Client: My target is the bacterial large ribosomal subunit protein uL24, and I have a 65-residue minibinder designed against it.

Target: MKIKTGDNVKVLTGKDHGKTGKVTQTLFHEQKQRWFVVVEGLNAMKRHMKPRQRGEKGQVLELSRPVDASNVMVIDPSSKKPTRVGYKKEGSTKKRIAKVSGEYLD

Starting binder: GISEAEGLDIAKIFYRMYEMMPPLGRKSEEDFLRELAEATRELFREKGKATTDTLMKAARRILAQ

The two are predicted to dock like this:
């Protein structure tokens, strides 16, 4: 998969269309044979739990529902535009590039 | 911290929300949820917070046993 944890992405479809955020997880759905991503702050449920004892801090549950990787697009940090991901060979390794600018994503 | 019942409730919500969990293999759903509930309680004790990232990592560890 072309998208990595740490990338900024734009959501292309659904409730969060047009919103952006950082990828925190990549997940492969074995039955569907498709990649999904979790985008920080998007598609999220947040619950505050009461402290059980006085002086104990309030505790937080934050769950972000994964979105299909095909429904997001990497944002090129150099141009600030959504971009397809390409590759450029550097020695024995491949580096990701933003096709919109030709700049490295890594 | 959170109670055993709260930990189990959170584990059930997470499991239903994330239909892309790997096969349970030898684990029953009940055993998986119980182990995830305990991991959830540890996250709240240590960090005061549980997130998708930390719960997914815990779930993967449980299923990799």
């Amino acid at each position: 998969m072309k998208i990595k944890t740490g990338d900024n992405v734009k959501v292309l479809t659904g409730k969060d269309h047009g919103k952006t955020g950082k990828v925190t997880q990549t997940l492969f759905h074995e039955q569907k044979q498709r990649w999904f991503v979790v985008v920080e702050g998007l598609n999220a449920m947040k619950r505050h739990m009461k402290p059980r004892q006085r002086g104990e801090k309030g505790q937080v549950l934050e769950l972000s529902r994964p979105v299909d990787a095909s429904n997001v697009m990497v944002i090129d940090p150099s141009s600030k535009k959504p971009t397809r991901v390409g590759y450029k060979k550097e020695g024995s390794t491949k580096k990701r590039i933003a096709k919109v600018s030709g700049e490295y994503l890594d | 911290g959170i109670s055993e019942a709260e930990g189990l409730d959170i584990a059930k919500i997470f499991y239903r929300m994330y239909e892309m969990m790997p096969p349970l293999g030898r684990k029953s759903e009940e055993d998986f949820l119980r182990e995830l509930a305990e991991a959830t309680r540890e996250l709240f004790r240590e960090k005061g917070k549980a997130t998708t990232d930390t719960l997914m990592k815990a779930a993967r560890r449980i299923l990799a046993q």

What does the site look like?

Consultant: It is mostly strands and their flanking loops. The binder's short strand pairs with the target's backbone at Val60 and Glu62, while its helices cover two largely nonpolar target patches, one around Met49 and Leu61, the other around Leu27 and Pro66. Every structure and binding outcome here comes from prediction, and none is measured.

Client: The starting design is the current lead. What happens in the first trial, with Leu55→Lys and Lys57→Ile in helix 4?

Consultant: The pair is predicted to impair binding severely. Binder Leu55 only grazes target Leu61 and Leu63, as Lys57 does target Gln25, yet the variant has no reliable placement. A charge at position 55 may disturb the binder's own packing, though the two effects can't be separated.

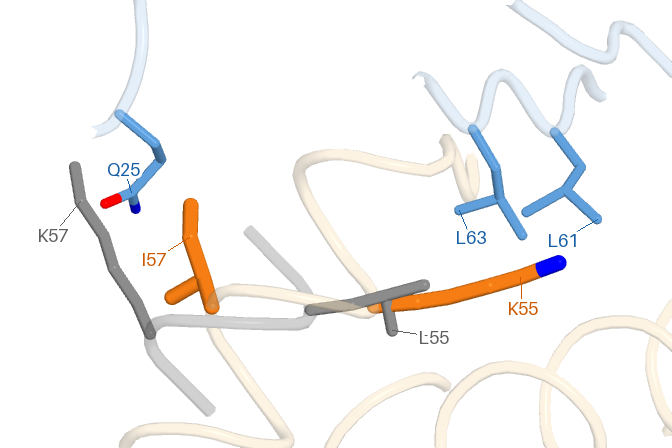
Leu55→Lys and Lys57→Ile on the earlier pose, with old side chains gray, new ones orange, and target Gln25, Leu61 and Leu63 blue. The close-ups each come from a single predicted structure, whose polar contacts are dashed; some don't hold up in repeat predictions, and the text doesn't count them.

Client: How about Asp9→Ala in helix 1, Lys49→Arg and Ala50→Leu in the strand, and Asp53→Glu in helix 4?

Consultant: Predicted binding is essentially unchanged, so none is kept. The binder loses its salt bridge to target Arg47 and one hydrogen bond to target Gln25. However, arginine preserves the charge pairing with target Glu62, and leucine retains the backbone bonds between the strands.

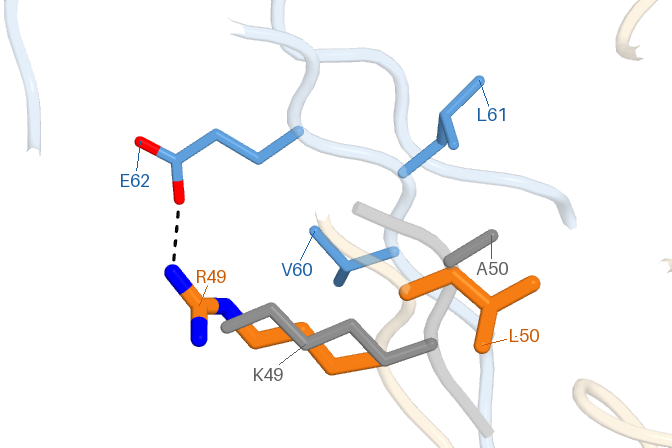
Ala50→Leu and Lys49→Arg beside target Val60, Leu61 and Glu62.

Client: And Tyr18→Met at the end of helix 1, with Glu19→Asn in the following loop?

Consultant: This is predicted to improve binding and becomes the current lead. Binder Tyr18 hydrogen-bonds to the backbone of target Ser64. Methionine gives that up, but stays against target Pro66 and adds Leu27, a plausible fit for a flexible, nonpolar side chain. Binder Asn19 gains a backbone hydrogen bond with target His29, while Asp9 loses its salt bridge. Either mutation could be responsible.

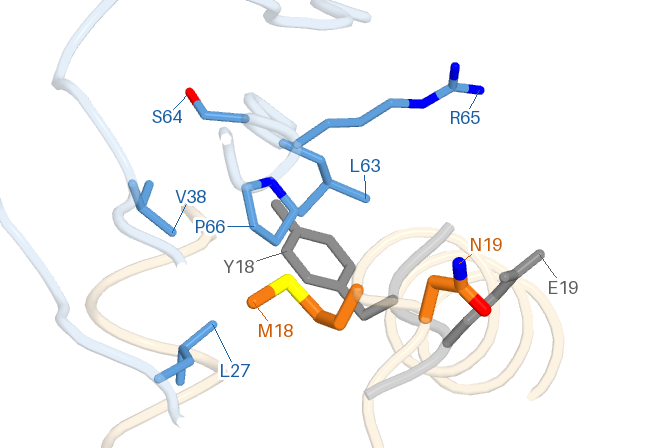
Tyr18→Met and Glu19→Asn with target Leu27, Val38, Ser64 and Pro66.

Client: What about Ser3→Glu and Gly48→Arg in loops, Met18→Arg, and Phe44→Tyr in helix 3?

Consultant: They are predicted to impair binding greatly, leaving no dependable pose. In the current lead, Met18 and Phe44 each cover a nonpolar patch, and Gly48 bonds to the backbone of target Val60. Adding charge or a hydroxyl there could be costly, but no single culprit is identifiable.

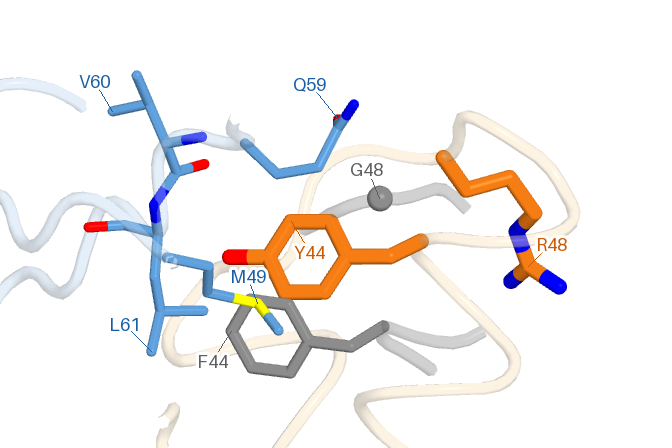
Phe44→Tyr and Gly48→Arg near target Met49, Gln59, Val60 and Leu61.

Client: Suppose the mutations are Phe44→Asn and, in helix 4, Met56→Ser?

Consultant: Expect binding to be heavily impaired. Binder Phe44 rests on target Met49, Gln59, Val60 and Leu61, and binder Met56 on target Gln25 and Leu27. Small polar replacements probably can't fill those spaces, and no convincing complex emerges.

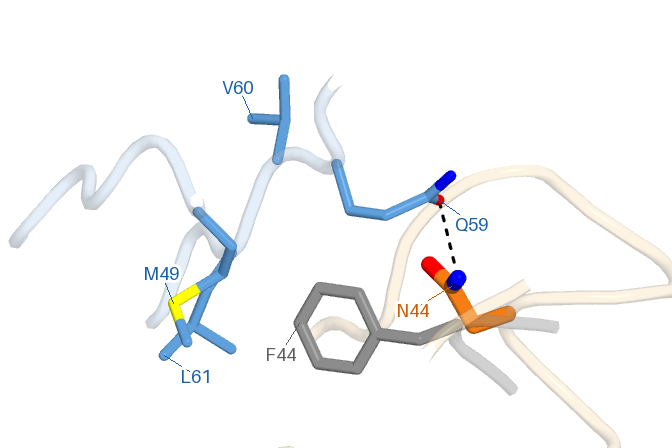
Phe44→Asn with target Met49, Gln59, Val60 and Leu61.

Client: What comes of Ile2→Val in the opening loop, Met18→His, Pro23→Leu in helix 2, and Ala50→Val?

Consultant: They leave predicted binding about level, and the current lead stays. Binder Val2 reaches target Met49, and Val50 reaches target Leu61. His18 trades target Leu27 and Pro66 for Val38 and hydrogen bonds to Gln25 and Ser64, while binder Leu23 makes no lasting contact. Binder Met20 leaves target Leu27 and His29, so gains and losses may cancel.

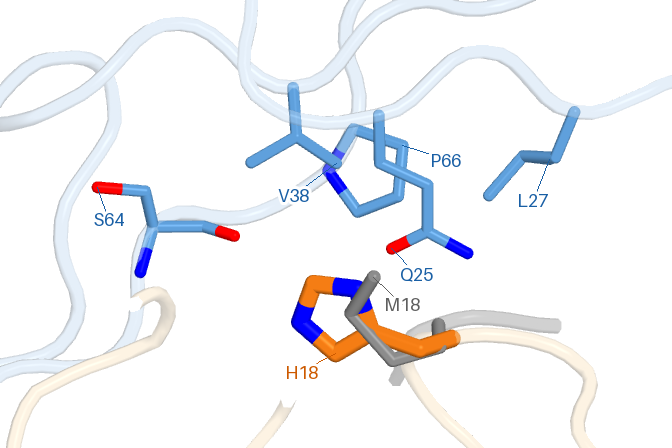
Met18→His, with the old binder laid onto the new pose, among target Gln25, Leu27, Val38, Ser64 and Pro66.

Client: And Gly1→Tyr at the N-terminus, with Asp53→Ser?

Consultant: No real change in binding is predicted, so neither carries forward. Binder residue 1 keeps its backbone hydrogen bond with target Gln59 and adds one with Arg52, while the shorter serine loses the bond to target Gln25. Binder Met21 also takes over contacts with target Leu27 and His29.

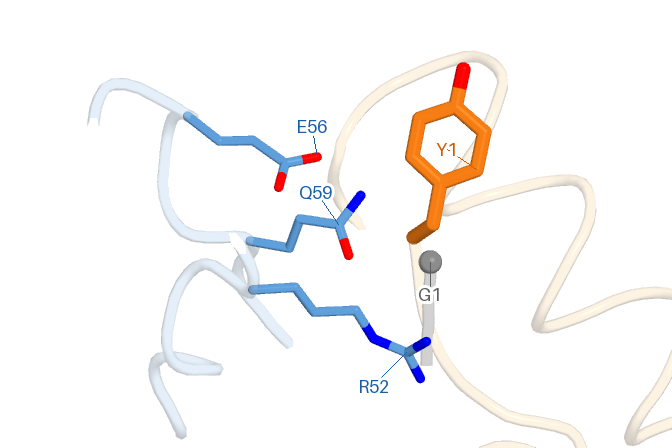
Gly1→Tyr near target Arg52, Glu56 and Gln59.

Client: How does a trial of Ile13→Met in helix 1 and Arg60→Phe in helix 4 fare?

Consultant: It is predicted to impair binding and is set aside. Binder Met13 spreads over target Met45, Leu61, Leu63 and their neighbours, where isoleucine made little contact. Binder Phe60 swaps arginine's hydrogen bonds to target Gln25 and Thr26 for packing around Leu27, Phe36 and Pro66. But the pose shifts, and binder Met18 and Met20 come off target Leu27, so the new packing may come at the expense of the existing fit.

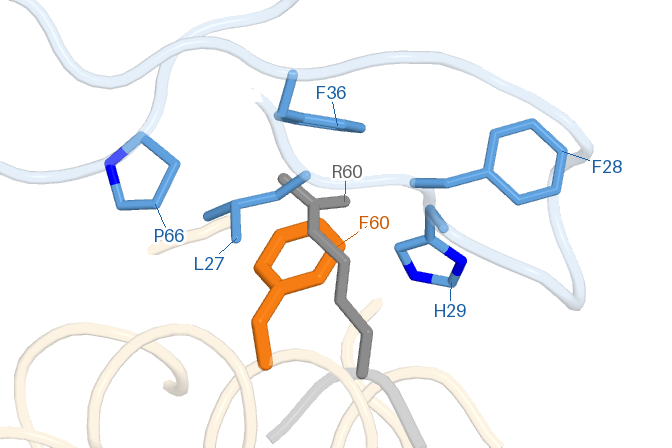
Arg60→Phe, with the old binder laid onto the new pose, beside target Leu27, Phe28, His29, Phe36 and Pro66.

Client: What about Ile2→Pro and Ala50→Val, plus Thr54→Ser and Arg61→Glu in helix 4?

Consultant: Together they are predicted to improve binding, and all four enter the current lead. Binder Val50 keeps alanine's backbone bonds and adds packing against target Leu61, and its branched side chain suits a strand. On the binder, Pro2 touches only lightly, Ser54 and Glu61 make no steady contact, and Phe44 and Asp53 gain hydrogen bonds to target Gln59 and Thr24, respectively. Valine also appeared in a neutral trial, so it can't take sole credit.

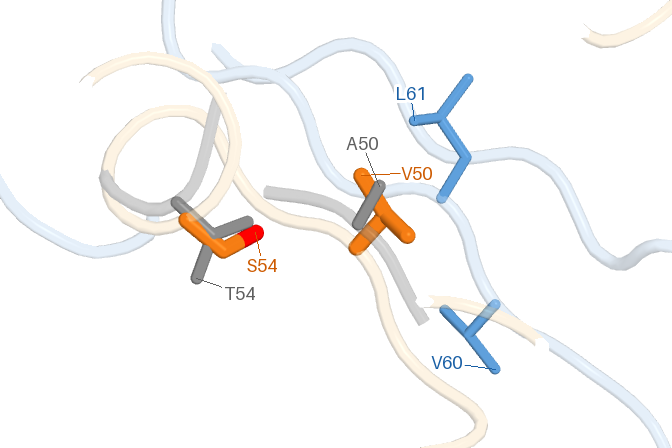
Ala50→Val and Thr54→Ser with target Val60 and Leu61.

Client: Next, Ser3→Asn with Ile10→Trp in helix 1?

Consultant: Predicted binding is sharply impaired, with no settled pose. Binder Ser3 merely brushes target Arg52, whereas Ile10 fits against target Met49 and Leu61. Tryptophan may be too bulky for a patch shared with binder Phe44, although it isn't tested alone.

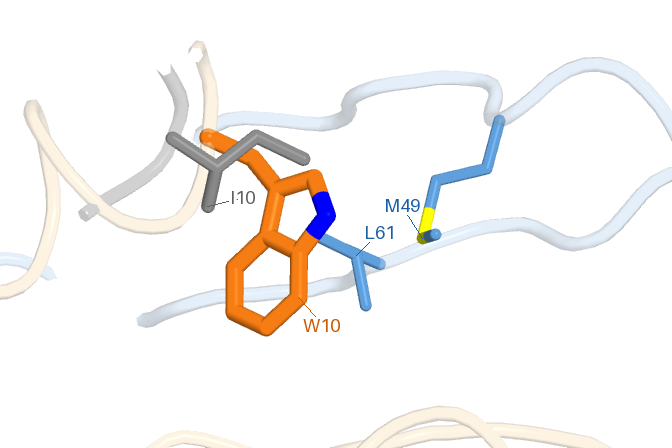
Ile10→Trp beside target Met49 and Leu61.

Client: And Asn19→Val with Met20→Lys, where helix 2 begins?

Consultant: These are predicted to impair binding badly. Binder Asn19 hydrogen-bonds to target His29, and Met20 lies among target Leu27, Phe28, His29, Phe36 and Pro66. The variant can't be placed reliably, perhaps because valine lacks a polar side chain and lysine brings charge to a mostly oily surface.

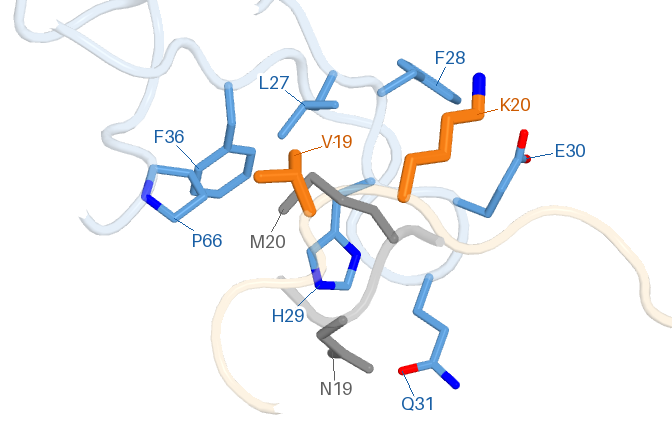
Met20→Lys and Asn19→Val on the earlier pose, near target Leu27, Phe28, His29, Phe36 and Pro66.

Client: What if Phe44→Tyr is paired with Asp53→Asn?

Consultant: Binding is again predicted to be greatly impaired, and no trustworthy pose remains. Binder Asp53 bonds to target Thr24 and Gln25, but earlier variants tolerated glutamate and serine there. That casts suspicion on tyrosine, whose hydroxyl may be hard to accommodate near target Met49 and Leu61.

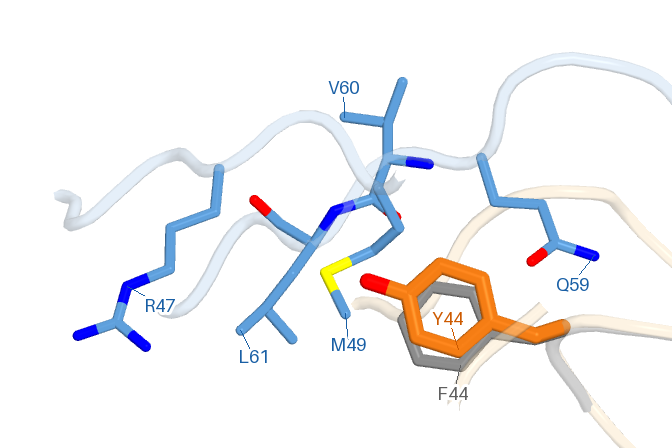
Phe44→Tyr on the earlier pose, with target Arg47, Met49, Gln59, Val60 and Leu61.

Client: And Phe44→Leu with Lys49→Asn?

Consultant: The prediction is a large impairment of binding, without a credible complex. Leucine is nonpolar but lacks the broad ring that covers target Met49 and Leu61. Asparagine can't replace binder Lys49's salt bridge to target Glu62. Either loss might be enough.

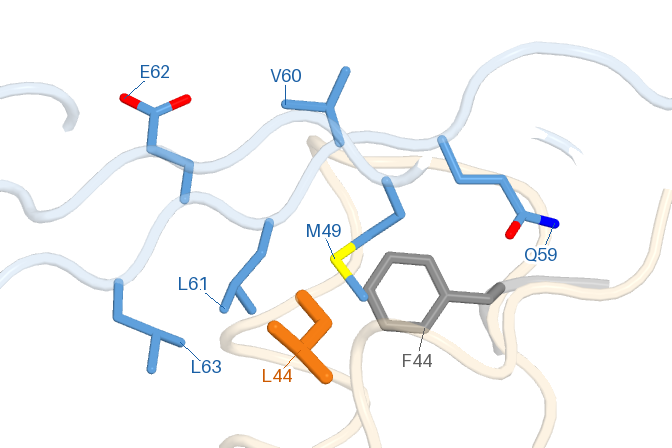
Phe44→Leu on the earlier pose, beside target Met49 and Gln59 through Leu63.

Client: How about Lys49→Met and Thr51→Met, both in the binder's strand?

Consultant: They too are predicted to impair binding strongly. Binder Lys49 lies across target Val60 and pairs with Glu62, while binder Thr51 only skims target Glu62 and Leu63. Methionine offers similar reach to lysine without the charge, which hints that the salt bridge matters, but there is no firm pose to confirm it.

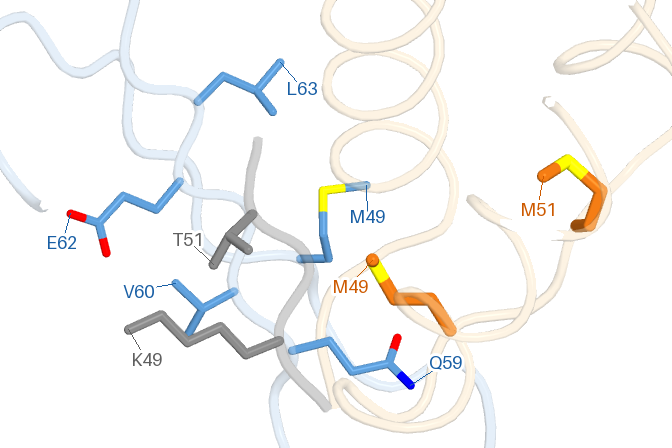
Binder Lys49→Met and Thr51→Met on the earlier pose, near target Val60, Glu62 and Leu63.

Client: What do Met20→Ile and Gly48→Lys do?

Consultant: They severely impair predicted binding, so the current lead stands. Branched isoleucine may fit poorly where methionine meets target Phe36 and Pro66. Binder Gly48 may need a backbone shape that glycine adopts most easily to bond with target Val60. With the variant's placement uncertain, both ideas remain inferences.

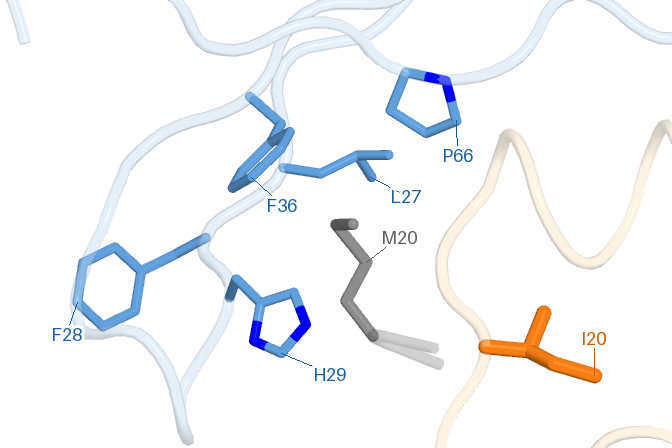
Met20→Ile on the earlier pose, among target Leu27, Phe28, His29, Phe36 and Pro66.

Client: And Gly7→Leu in helix 1, with Pro23→Leu?

Consultant: This pair is predicted to improve binding greatly and joins the current lead. Neither position holds a target contact before or after, so direct contacts don't explain it. Elsewhere, binder Asn19 gains a hydrogen bond to target Gln31 and Pro22 meets target Glu30, while Met20 leaves target Leu27, Phe28 and His29. Leucine favors helices more than glycine or proline does, so the fold may be steadier. Pro23→Leu was also in a neutral trial, but neither mutation is isolated.

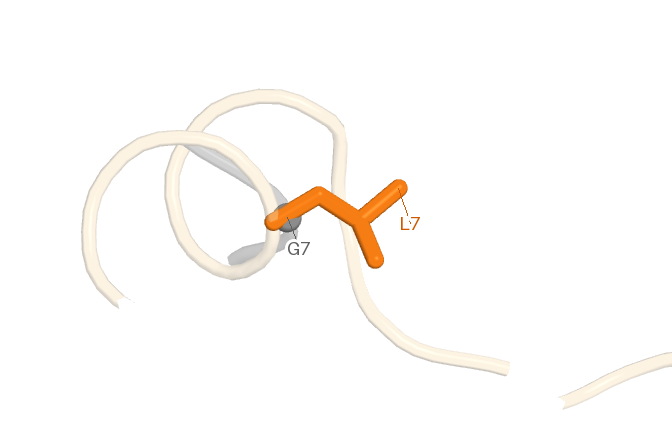
Gly7→Leu, with no target residue near enough to be drawn.

Client: What about Val50→Tyr and Met56→Tyr?

Consultant: They are predicted to impair binding by a wide margin and are dropped. Binder Tyr50 still touches target Leu61, and Tyr56 target Gln25. However, the backbone bonds from binder positions 48 and 50 disappear, along with Lys49's packing on target Val60 and Glu62. A bulky ring at position 50 may pry the strands apart.

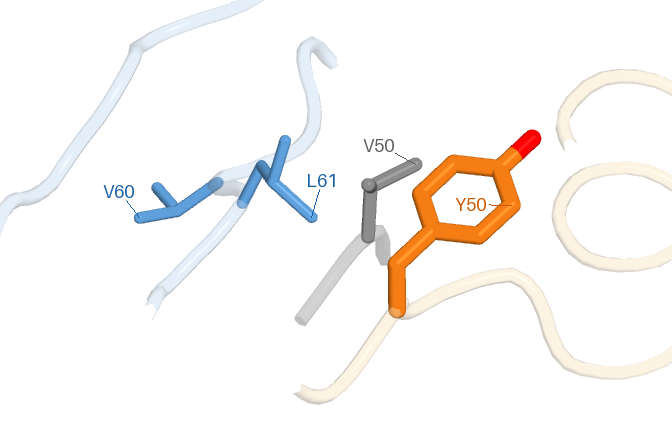
Val50→Tyr beside target Val60 and Leu61.

Client: Which design comes out best overall?

Consultant: The one carrying Ile2→Pro, Gly7→Leu, Tyr18→Met, Glu19→Asn, Pro23→Leu, Ala50→Val, Thr54→Ser and Arg61→Glu. It is predicted to bind far better than the start, with a confidently modelled interface.

Its sequence: GPSEAELLDIAKIFYRMMNMMPLLGRKSEEDFLRELAEATRELFREKGKVTTDSLMKAAREILAQ

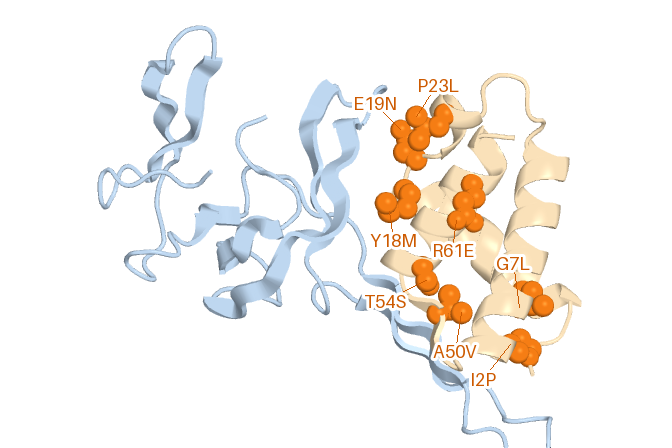
The whole final complex, with the target pale blue, the binder pale orange, and side chains that differ from the start as orange spheres.

Client: So what does this target want from a binder?

Consultant: The predictions favor a short strand paired with target Val60 and Glu62. On the binder, that means glycine at 48, a positive side chain at 49 and a modest nonpolar one, such as valine, at 50. Beside it, they favor binder Phe44 and Ile10 over the target's Met49 and Leu61 patch.

Further along, binder Met17 and Met18 supply flexible nonpolar cover for target Leu63, Leu27 and Pro66. Polar binder residues complete the interface: Asn19 bonds to target Gln31, Thr52 to target Ser64, and Asp53 and Arg60 to target Gln25. The leucine pair at binder positions 7 and 23 is favored too, despite making no steady target contact.

The predictions argue against replacing binder Phe44 or Gly48, removing the charge at 49, putting large rings at 10, 50 or 60, or adding charge at 18, 20 or 55. Those warnings all come from combined mutations, so each is an inference. Extra contacts alone don't ensure better predicted binding, and the favored designs all keep the strand pairing and the packing beside it intact.